Designing a minibinder against a DUF1993 domain-containing protein

The target is a DUF1993 domain-containing protein from Alphaproteobacteria: MTLSLYDVSIPVFSRALQNMSAFLEKARTWADETGLEHDEILNSSLYPDTPSLIGQVQSACDAARLTAVRVAATEPLDIPATDNTFDDLEARIVRTLGYLDAVPRDAMDGREDMKVVLTRPEHEVTFTTREYMLSFALPNFFFHVAMAFAVLRHNGVPVSKPDFISGRYTE

The binder starts from this sequence: SDDEEEAEELIEKAEEMIENGAPPEEVGLALIKVQIFIAMNLDAEAMRRLLLRLYKVSEKAFERFIERQLKK

Here is the predicted structure of the unmutated complex.
């Protein structure tokens, strides 16, 4: 059976990022309605040594974008980690979605057994593209989306399972 | 709760797969399943606790995968 690297990644990342955009908007609306400062949510984390909501959104976007760079050899897109507001996070998601939309299917499909090299300080680690996608890229991406969602719920934002799965179509 | 117990069992199964040297692709998919199950079914407190635990499992999985690649 032939794995489509495109089908398991690009539309999957895009759907999840769209859902995250929607539940971030719910968080903003809820903060405005309840009088909670945006920074209290944006800079909140699940545990002192873990990334904040801002950090989790940045990491989810980075995971999706870097997958395209490593698998499709697309031009790198550098989005500085300077986010401070909900608008900054939405702009990051919009830019990431646009980047993913530009990835051609034929830049990914057919490359399943080629190599992806990750450079680390002490050594290089080599995967097949299939191994990279299934064992690292997808799990890492969804972990950060789930963590962002958990930070919101930790702060009392009333988001739930439909928001995670369906996003703006939950109503 | 029954869902919390199921999430714990899924985490334990993923840990067992890692210990037994399951293919990295299968471990990765198992981790995604657990992440989604936790996000979909648990309350905020259980979600926080179990996602933090799963973070450590995910780090261990990646370390084991690196070890295997370096031996090739």
């Amino acid at each position: 059976m032939t794995l489509s690297l495109y089908d398991v990644s690009i539309p999957v990342f895009s759907r999840a990022l769209q859902n995250m955009s929607a539940f971030l908007e719910k968080a903003r609306t809820w903060a405005d309605e309840t009088g909670l400062e945006h920074d209290e949510i944006l800079n909140s984390s699940l545990y002192p040594d873990t990334p904040s909501l801002i950090g989790q959104v940045q990491s989810a976007c980075d995971a999706a974008r870097l997958t395209a760079v490593r698998v499709a050899a697309t031009e790198p897109l550098d989005i500085p980690a300077t986010d401070n507001t909900f608008d900054d996070l939405e702009a990051r998601i919009v830019r990431t979605l646009g980047y993913l939309d530009a990835v051609p299917r034929d830049a990914m499909d057919g490359r399943e057994d080629m190599k992806v090299v990750l450079t680390r300080p002490e050594h290089e680690v080599t995967f097949t593209t299939r191994e990279y996608m299934l064992s690292f890229a997808l799990p890492n991406f969804f972990f950060h989306v789930a963590m962002a969602f958990a930070v919101l719920r930790h702060n009392g934002v009333p988001v739930s399972k439909p928001d995670f799965i369906s996003g703006r179509y939950t109503e | 709760s029954d869902d919390e117990e199921e999430a714990e069992e899924l985490i334990e199964k993923a840990e067992e797969m890692i210990e037994n040297g399951a293919p990295p692709e299968e471990v990765g998919l198992a981790l995604i399943k657990v992440q989604i199950f936790i996000a979909m079914n648990l309350d905020a407190e259980a979600m926080r606790r179990l996602l933090l635990r799963l973070y450590k499992v995910s780090e261990k999985a990646f370390e084991r995968f690196i070890e295997r690649q370096l031996k090739k």

All structures and binding effects here are model predictions, and experiments might show something different.

Our first trial is A44W, in helix 3 of the binder, and it scores below the starting design. The alanine rests against the target's R153, while the tryptophan variant cannot be placed with confidence. A large, rigid ring may be too much for this spot. The starting design remains the incumbent, the best so far and the one we build on.

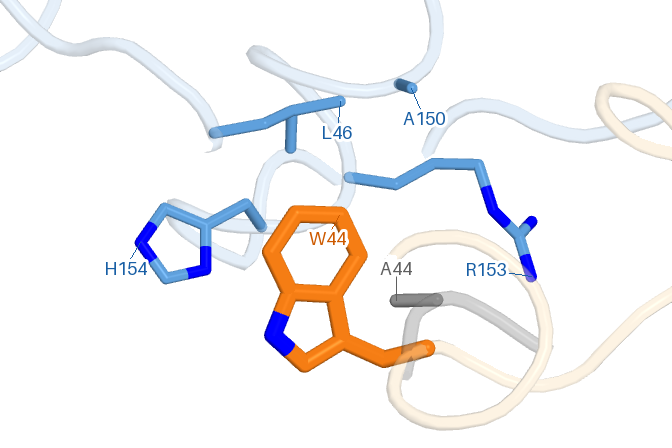
A44W is shown with target residues L46, A150, R153 and H154, with the old side chain in gray, the new one in orange and the target's residues in blue. These views use one predicted model apiece and draw its polar contacts as dashes; some don't hold up in repeat predictions, and the text doesn't count them.

At the same position, A44K comes out about level with the incumbent. Lysine lies against the target's H154 instead of R153, and elsewhere the backbone of binder A39 gains a hydrogen bond to that arginine. There seems to be room for a long side chain if it is flexible, but it brings no advantage, so alanine stays.

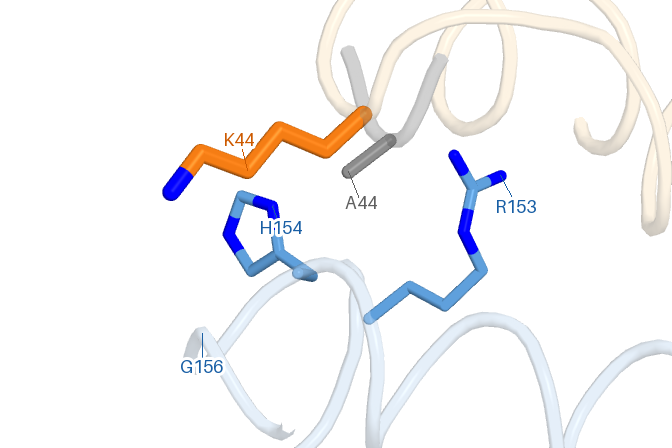
A44K is shown with the target's R153, H154 and G156.

Further along helix 3, L51K is predicted to bind more weakly. The leucine makes a hydrophobic contact with the target's M147, and the model finds no reliable arrangement for the lysine variant. The likely cost is that of taking a charge out of water and putting it against a nonpolar surface.

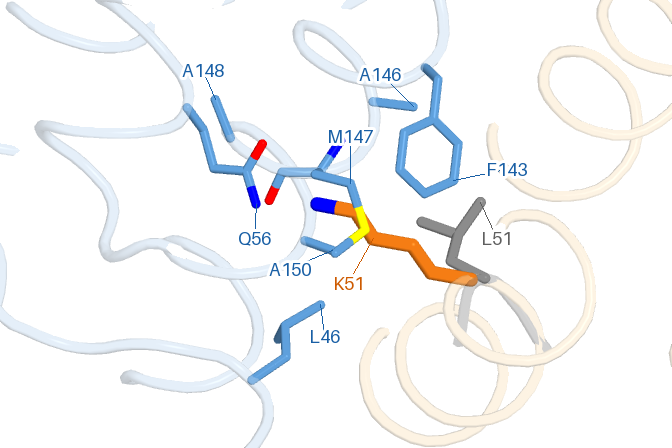
L51K is laid onto the earlier design's pose, near target residues including F143, A146, M147 and A150.

The next trial pairs Q35V in helix 2 with Q69Y in helix 3, and it underperforms in silico. Binder Q35 hydrogen bonds to the backbone of target P139 and lies against F143, while binder Q69 touches target V125 and hydrogen bonds to E131. Neither replacement has a trustworthy position. Losing those polar contacts could matter, but we cannot divide the blame between the swaps.

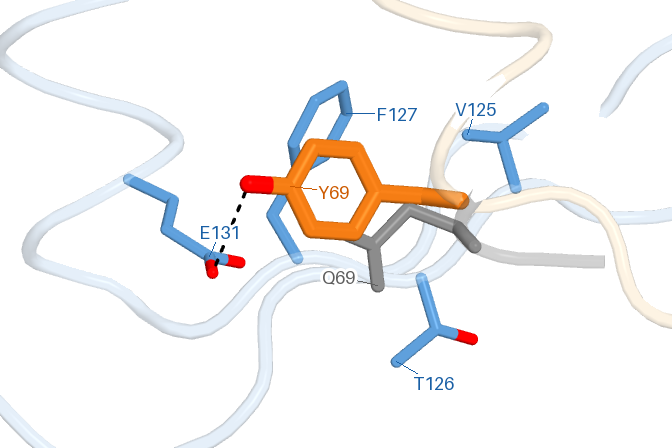
Q69Y appears beside the target's V125, T126, F127 and E131.

With L51R, the modelled interaction gets weaker. Arginine replaces the leucine that meets target M147, and the binding arrangement becomes uncertain, just as it does with lysine. Taken together, the two swaps suggest that this part of the target is a poor home for a positive charge.

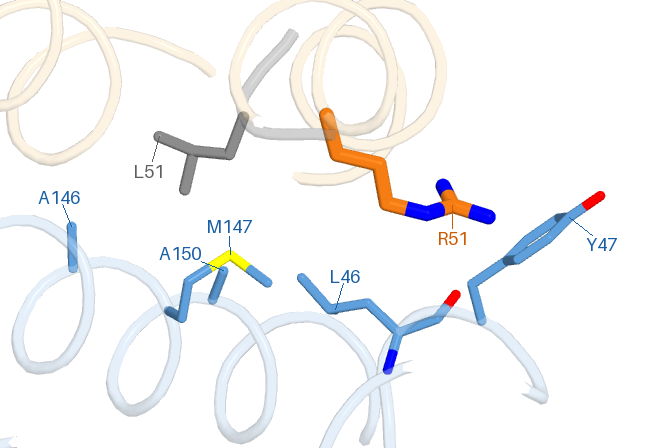
L51R is laid onto the earlier design's pose, with target residues L46, Y47, A146, M147 and A150.

Combining Q35R with F65V gives a design that scores below the incumbent. This replaces the glutamine bonded to the backbone of target P139, and also the helix 3 ring that lies against target F127 and E131. The new contacts cannot be read reliably. Either a charge among nonpolar neighbors or the loss of aromatic surface could be responsible.

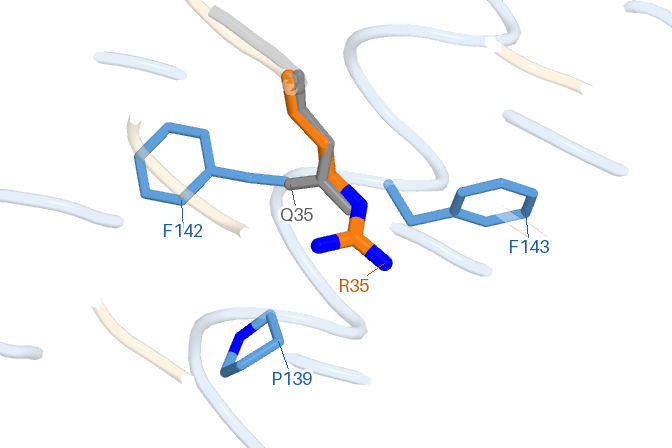
Q35R is shown among the target's P139, F142 and F143.

G28E, in helix 2, weakens the modelled interaction. The glycine only grazes the target's L134, S135 and P139, and the glutamate variant has no dependable placement. Glycine may be useful here for the room it leaves, letting the helix approach where a larger, charged residue would interfere.

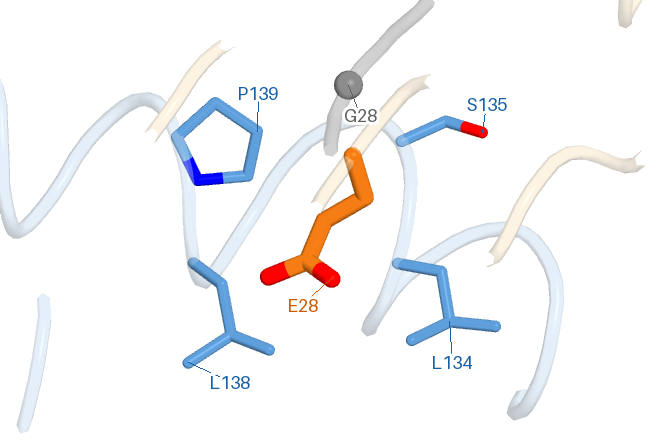
G28E is drawn with target residues L134, S135, L138 and P139.

Back in helix 3, R48L underperforms in silico. The arginine donates a hydrogen bond to the backbone of target L46, in a loop, and leans on both L46 and H154. We have no firm picture of the variant, but a leucine side chain cannot make that bond, which plausibly accounts for the loss.

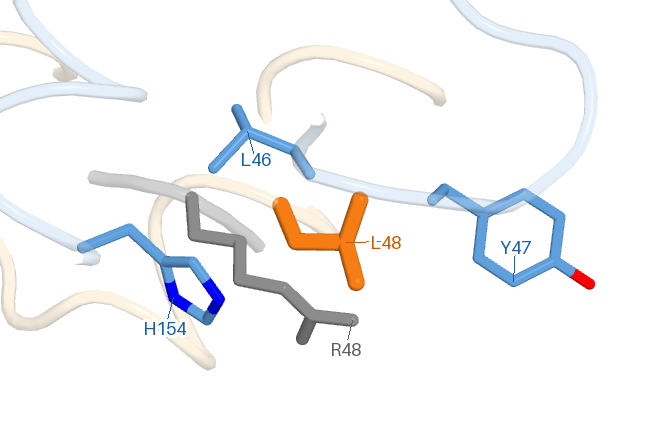
R48L appears with the target's L46, Y47 and H154.

One residue earlier, M47Q is predicted to bind far more tightly. Methionine sits against the target's F149, A150 and R153, whereas glutamine only brushes them. Elsewhere, binder Q35 picks up target F142, and binder F65 picks up target S135. Perhaps a polar amide is more comfortable beside the arginine, or lets the helices settle differently, but the contacts do not really explain so large a gain. The design with Q47 becomes the incumbent.

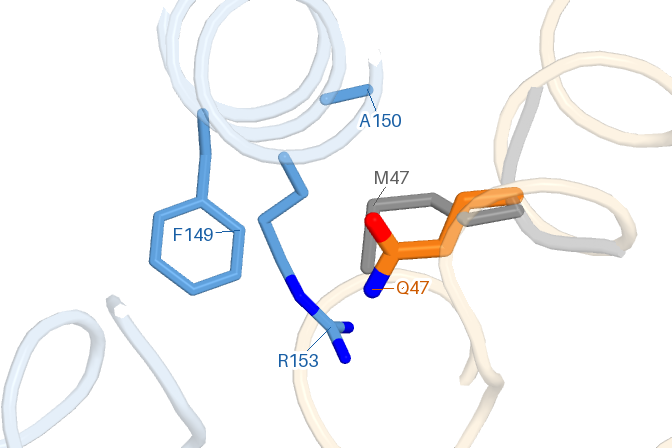
M47Q is shown beside target residues F149, A150 and R153.

On that background, M40L in helix 2 leaves predicted binding about the same. Leucine keeps methionine's contacts with the target's K161 and I165 and adds F164. Either hydrophobic side chain seems to serve, and the incumbent keeps M40.

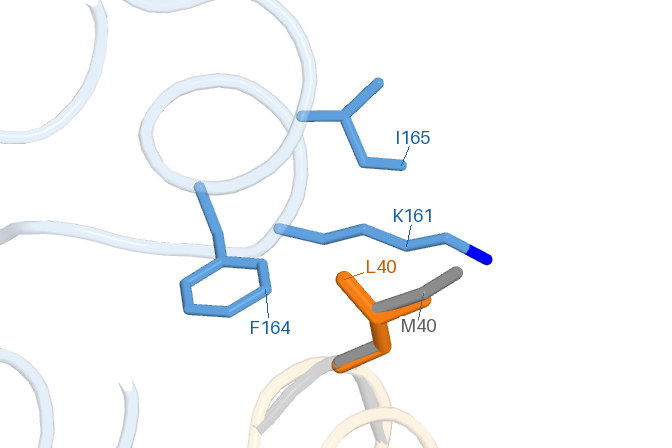
M40L is drawn with the target's K161, F164 and I165.

L52A, in helix 3, scores below the incumbent. Both leucine and alanine touch Y47 in the target's loop, so the partner is unchanged. Alanine offers much less surface to the aromatic ring, though, and that thinner contact is probably the cost.

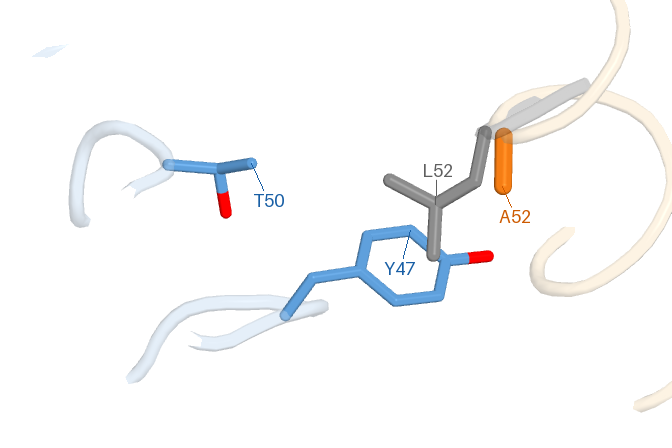
L52A appears next to target residues Y47 and T50.

When G28Y and A44E go in together, the modelled interaction gets much weaker. Tyrosine replaces the glycine that skims target L134, S135 and P139, and glutamate replaces the alanine beside target R153. The model cannot settle on how this variant sits. Crowding at binder position 28 would agree with G28E, but this trial does not separate the two swaps.

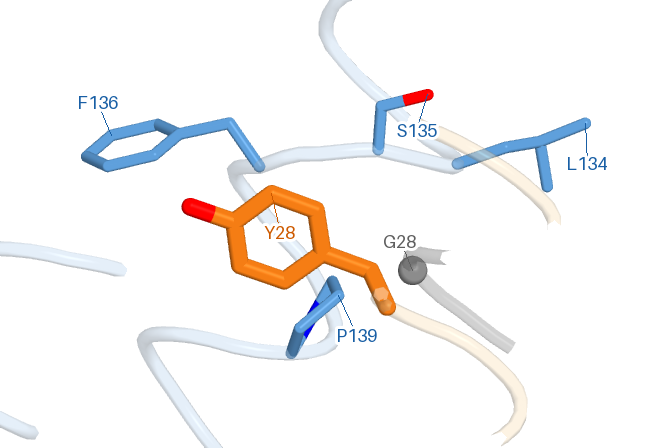
G28Y is shown with the target's L134, S135, F136 and P139.

A39V in helix 2, together with S58L in helix 3, outperforms the incumbent in silico. Where alanine reaches only the target's F164, valine also meets A146 and F149. Serine has no lasting target contact, while leucine reaches F143. The backbones of binder P24 and E25 also gain hydrogen bonds to target S135. Both swaps appear to fill out hydrophobic packing, though neither can claim the credit alone. Both are carried forward with Q47 in the new incumbent.

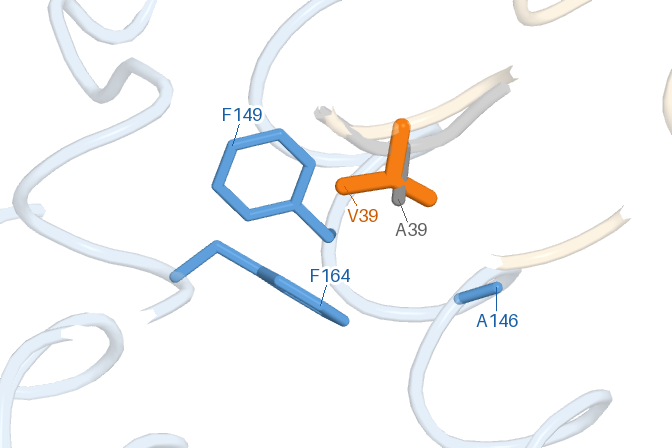
A39V is drawn among target residues A146, F149 and F164.

F62N, in helix 3, is predicted to bind more weakly. In the incumbent, the phenylalanine lies against the target's F136 and N140, and asparagine retains only F136. A small amide is probably a poor substitute for one ring against another. Binder Q69 also loses a hydrogen bond that it now makes to the backbone of target T126.

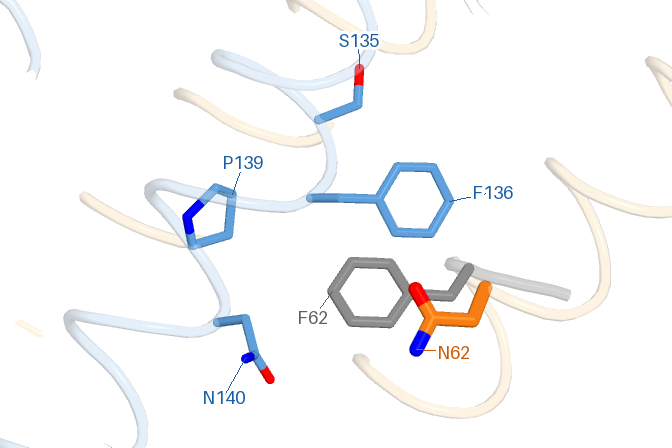
F62N appears with the target's S135, F136, P139 and N140.

L51I scores below the incumbent. Leucine here touches the target's A146 and M147, and isoleucine keeps those while adding F143 and A150, so touching more residues is no guarantee of a better fit. Isoleucine branches closer to the backbone and may sit less well in this helix. The bond from binder Q69 to target T126 is again missing.

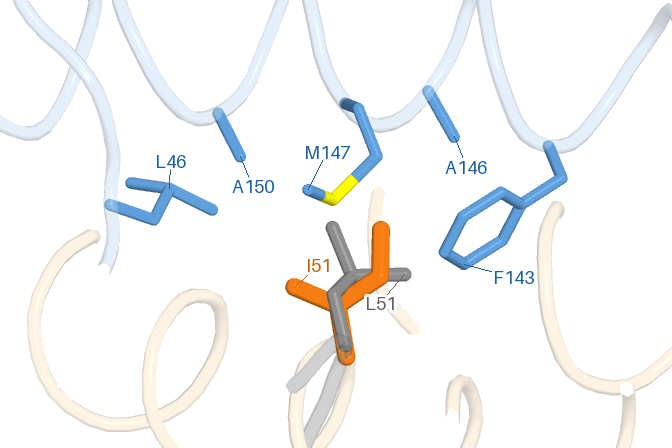
L51I is shown with target residues L46, F143, A146, M147 and A150.

L52Y makes little difference to the modelled interaction. Leucine touches the target's L46 and Y47, whereas tyrosine touches Y47, D49 and T50 and hydrogen bonds to D49. Set beside L52A, this suggests that the position needs enough bulk to cover the loop but allows some choice of shape. Leucine stays.

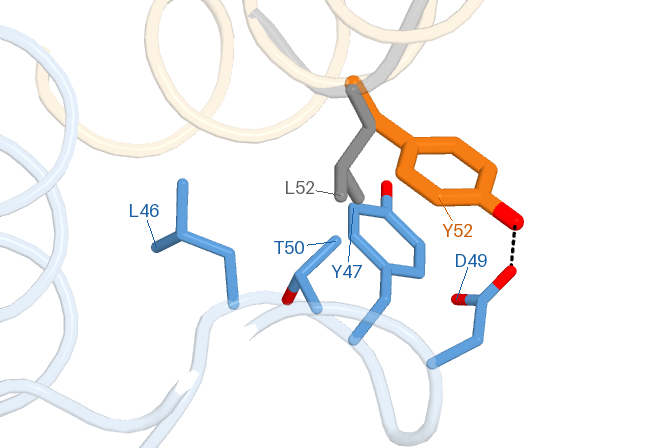
L52Y is drawn beside the target's L46, Y47, D49 and T50.

The pair M40E and R48E scores far below the incumbent. Binder E40 still touches target K161 and I165. Binder E48 still touches target L46 and H154, but trades arginine's hydrogen bond to the L46 backbone for one to H154. Binder Q69 loses its bond to target T126 as well. With so much packing preserved, the penalty may come from partly burying the acidic groups, although we cannot say which swap matters more.

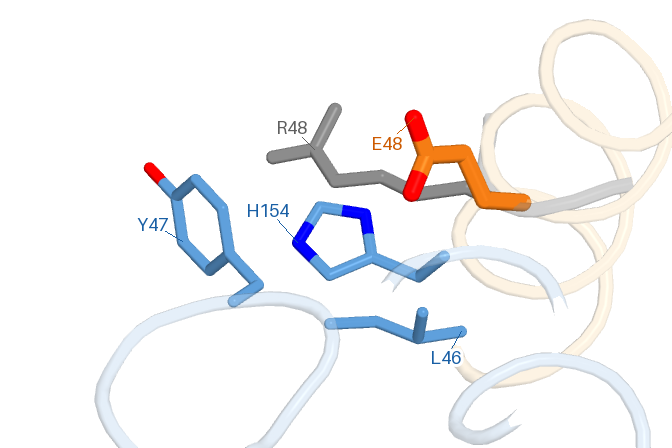
R48E appears with target residues L46, Y47 and H154.

Q35I, combined with L42F in the loop between helices 2 and 3, is predicted to bind about as tightly as the incumbent. Isoleucine keeps contact with target F142 and F143 but gives up glutamine's hydrogen bonds to the P139 and F143 backbones. Binder L42 hardly reaches target R153, while F42 bonds to it through its own backbone. Gains and losses may cancel, and neither swap is kept. Notice that binder Q69 loses its bond to target T126 here too, so that loss alone is unlikely to explain the earlier drops.

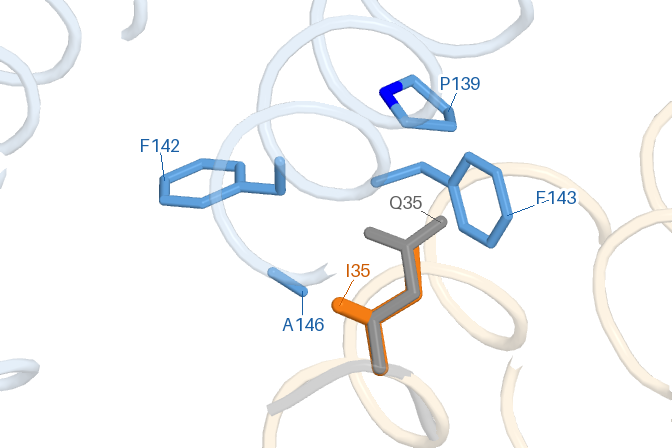
Q35I is shown among the target's P139, F142, F143 and A146.

The best design overall carries M47Q, A39V and S58L. It has a confidently modelled interface and is predicted to bind far more tightly than the start. Its sequence is: SDDEEEAEELIEKAEEMIENGAPPEEVGLALIKVQIFIVMNLDAEAQRRLLLRLYKVLEKAFERFIERQLKK

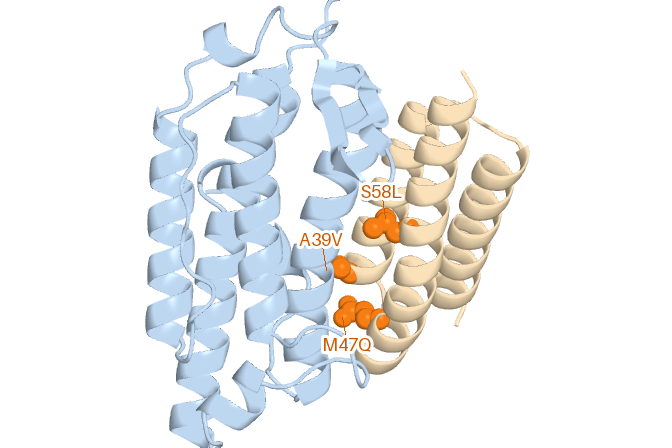
The whole final complex shows the target in pale blue and the binder in pale orange, with side chains that differ from the start as orange spheres.

So what does this target want from a binder? The predictions favor hydrophobic side chains along its helical surface, from F136 through F143 to F149 and on to F164 and I165. Binder helix 2 supplies I32, V39 and M40, and helix 3 supplies L51, Y55, L58 and the ring of F62, with V39 and L58 supported only as a pair. Leucine is preferred at binder position 51, while 40 accepts methionine or leucine, and 52 accepts leucine or tyrosine. Binder I66, Q69 and L70 extend the interface onto the target strand around V125.

Around that core, the predictions favor glutamine over methionine at binder position 47, and arginine at 48 to bond with the target's loop backbone. Glutamine at 35 also bonds to the target backbone, though isoleucine is tolerated alongside L42F. Glycine is the safest choice at binder position 28, and alanine or lysine suits 44. The predictions argue against positive charge or isoleucine at 51, tryptophan at 44, shrinking 52 or 62, and placing acids at 40 and 48 together.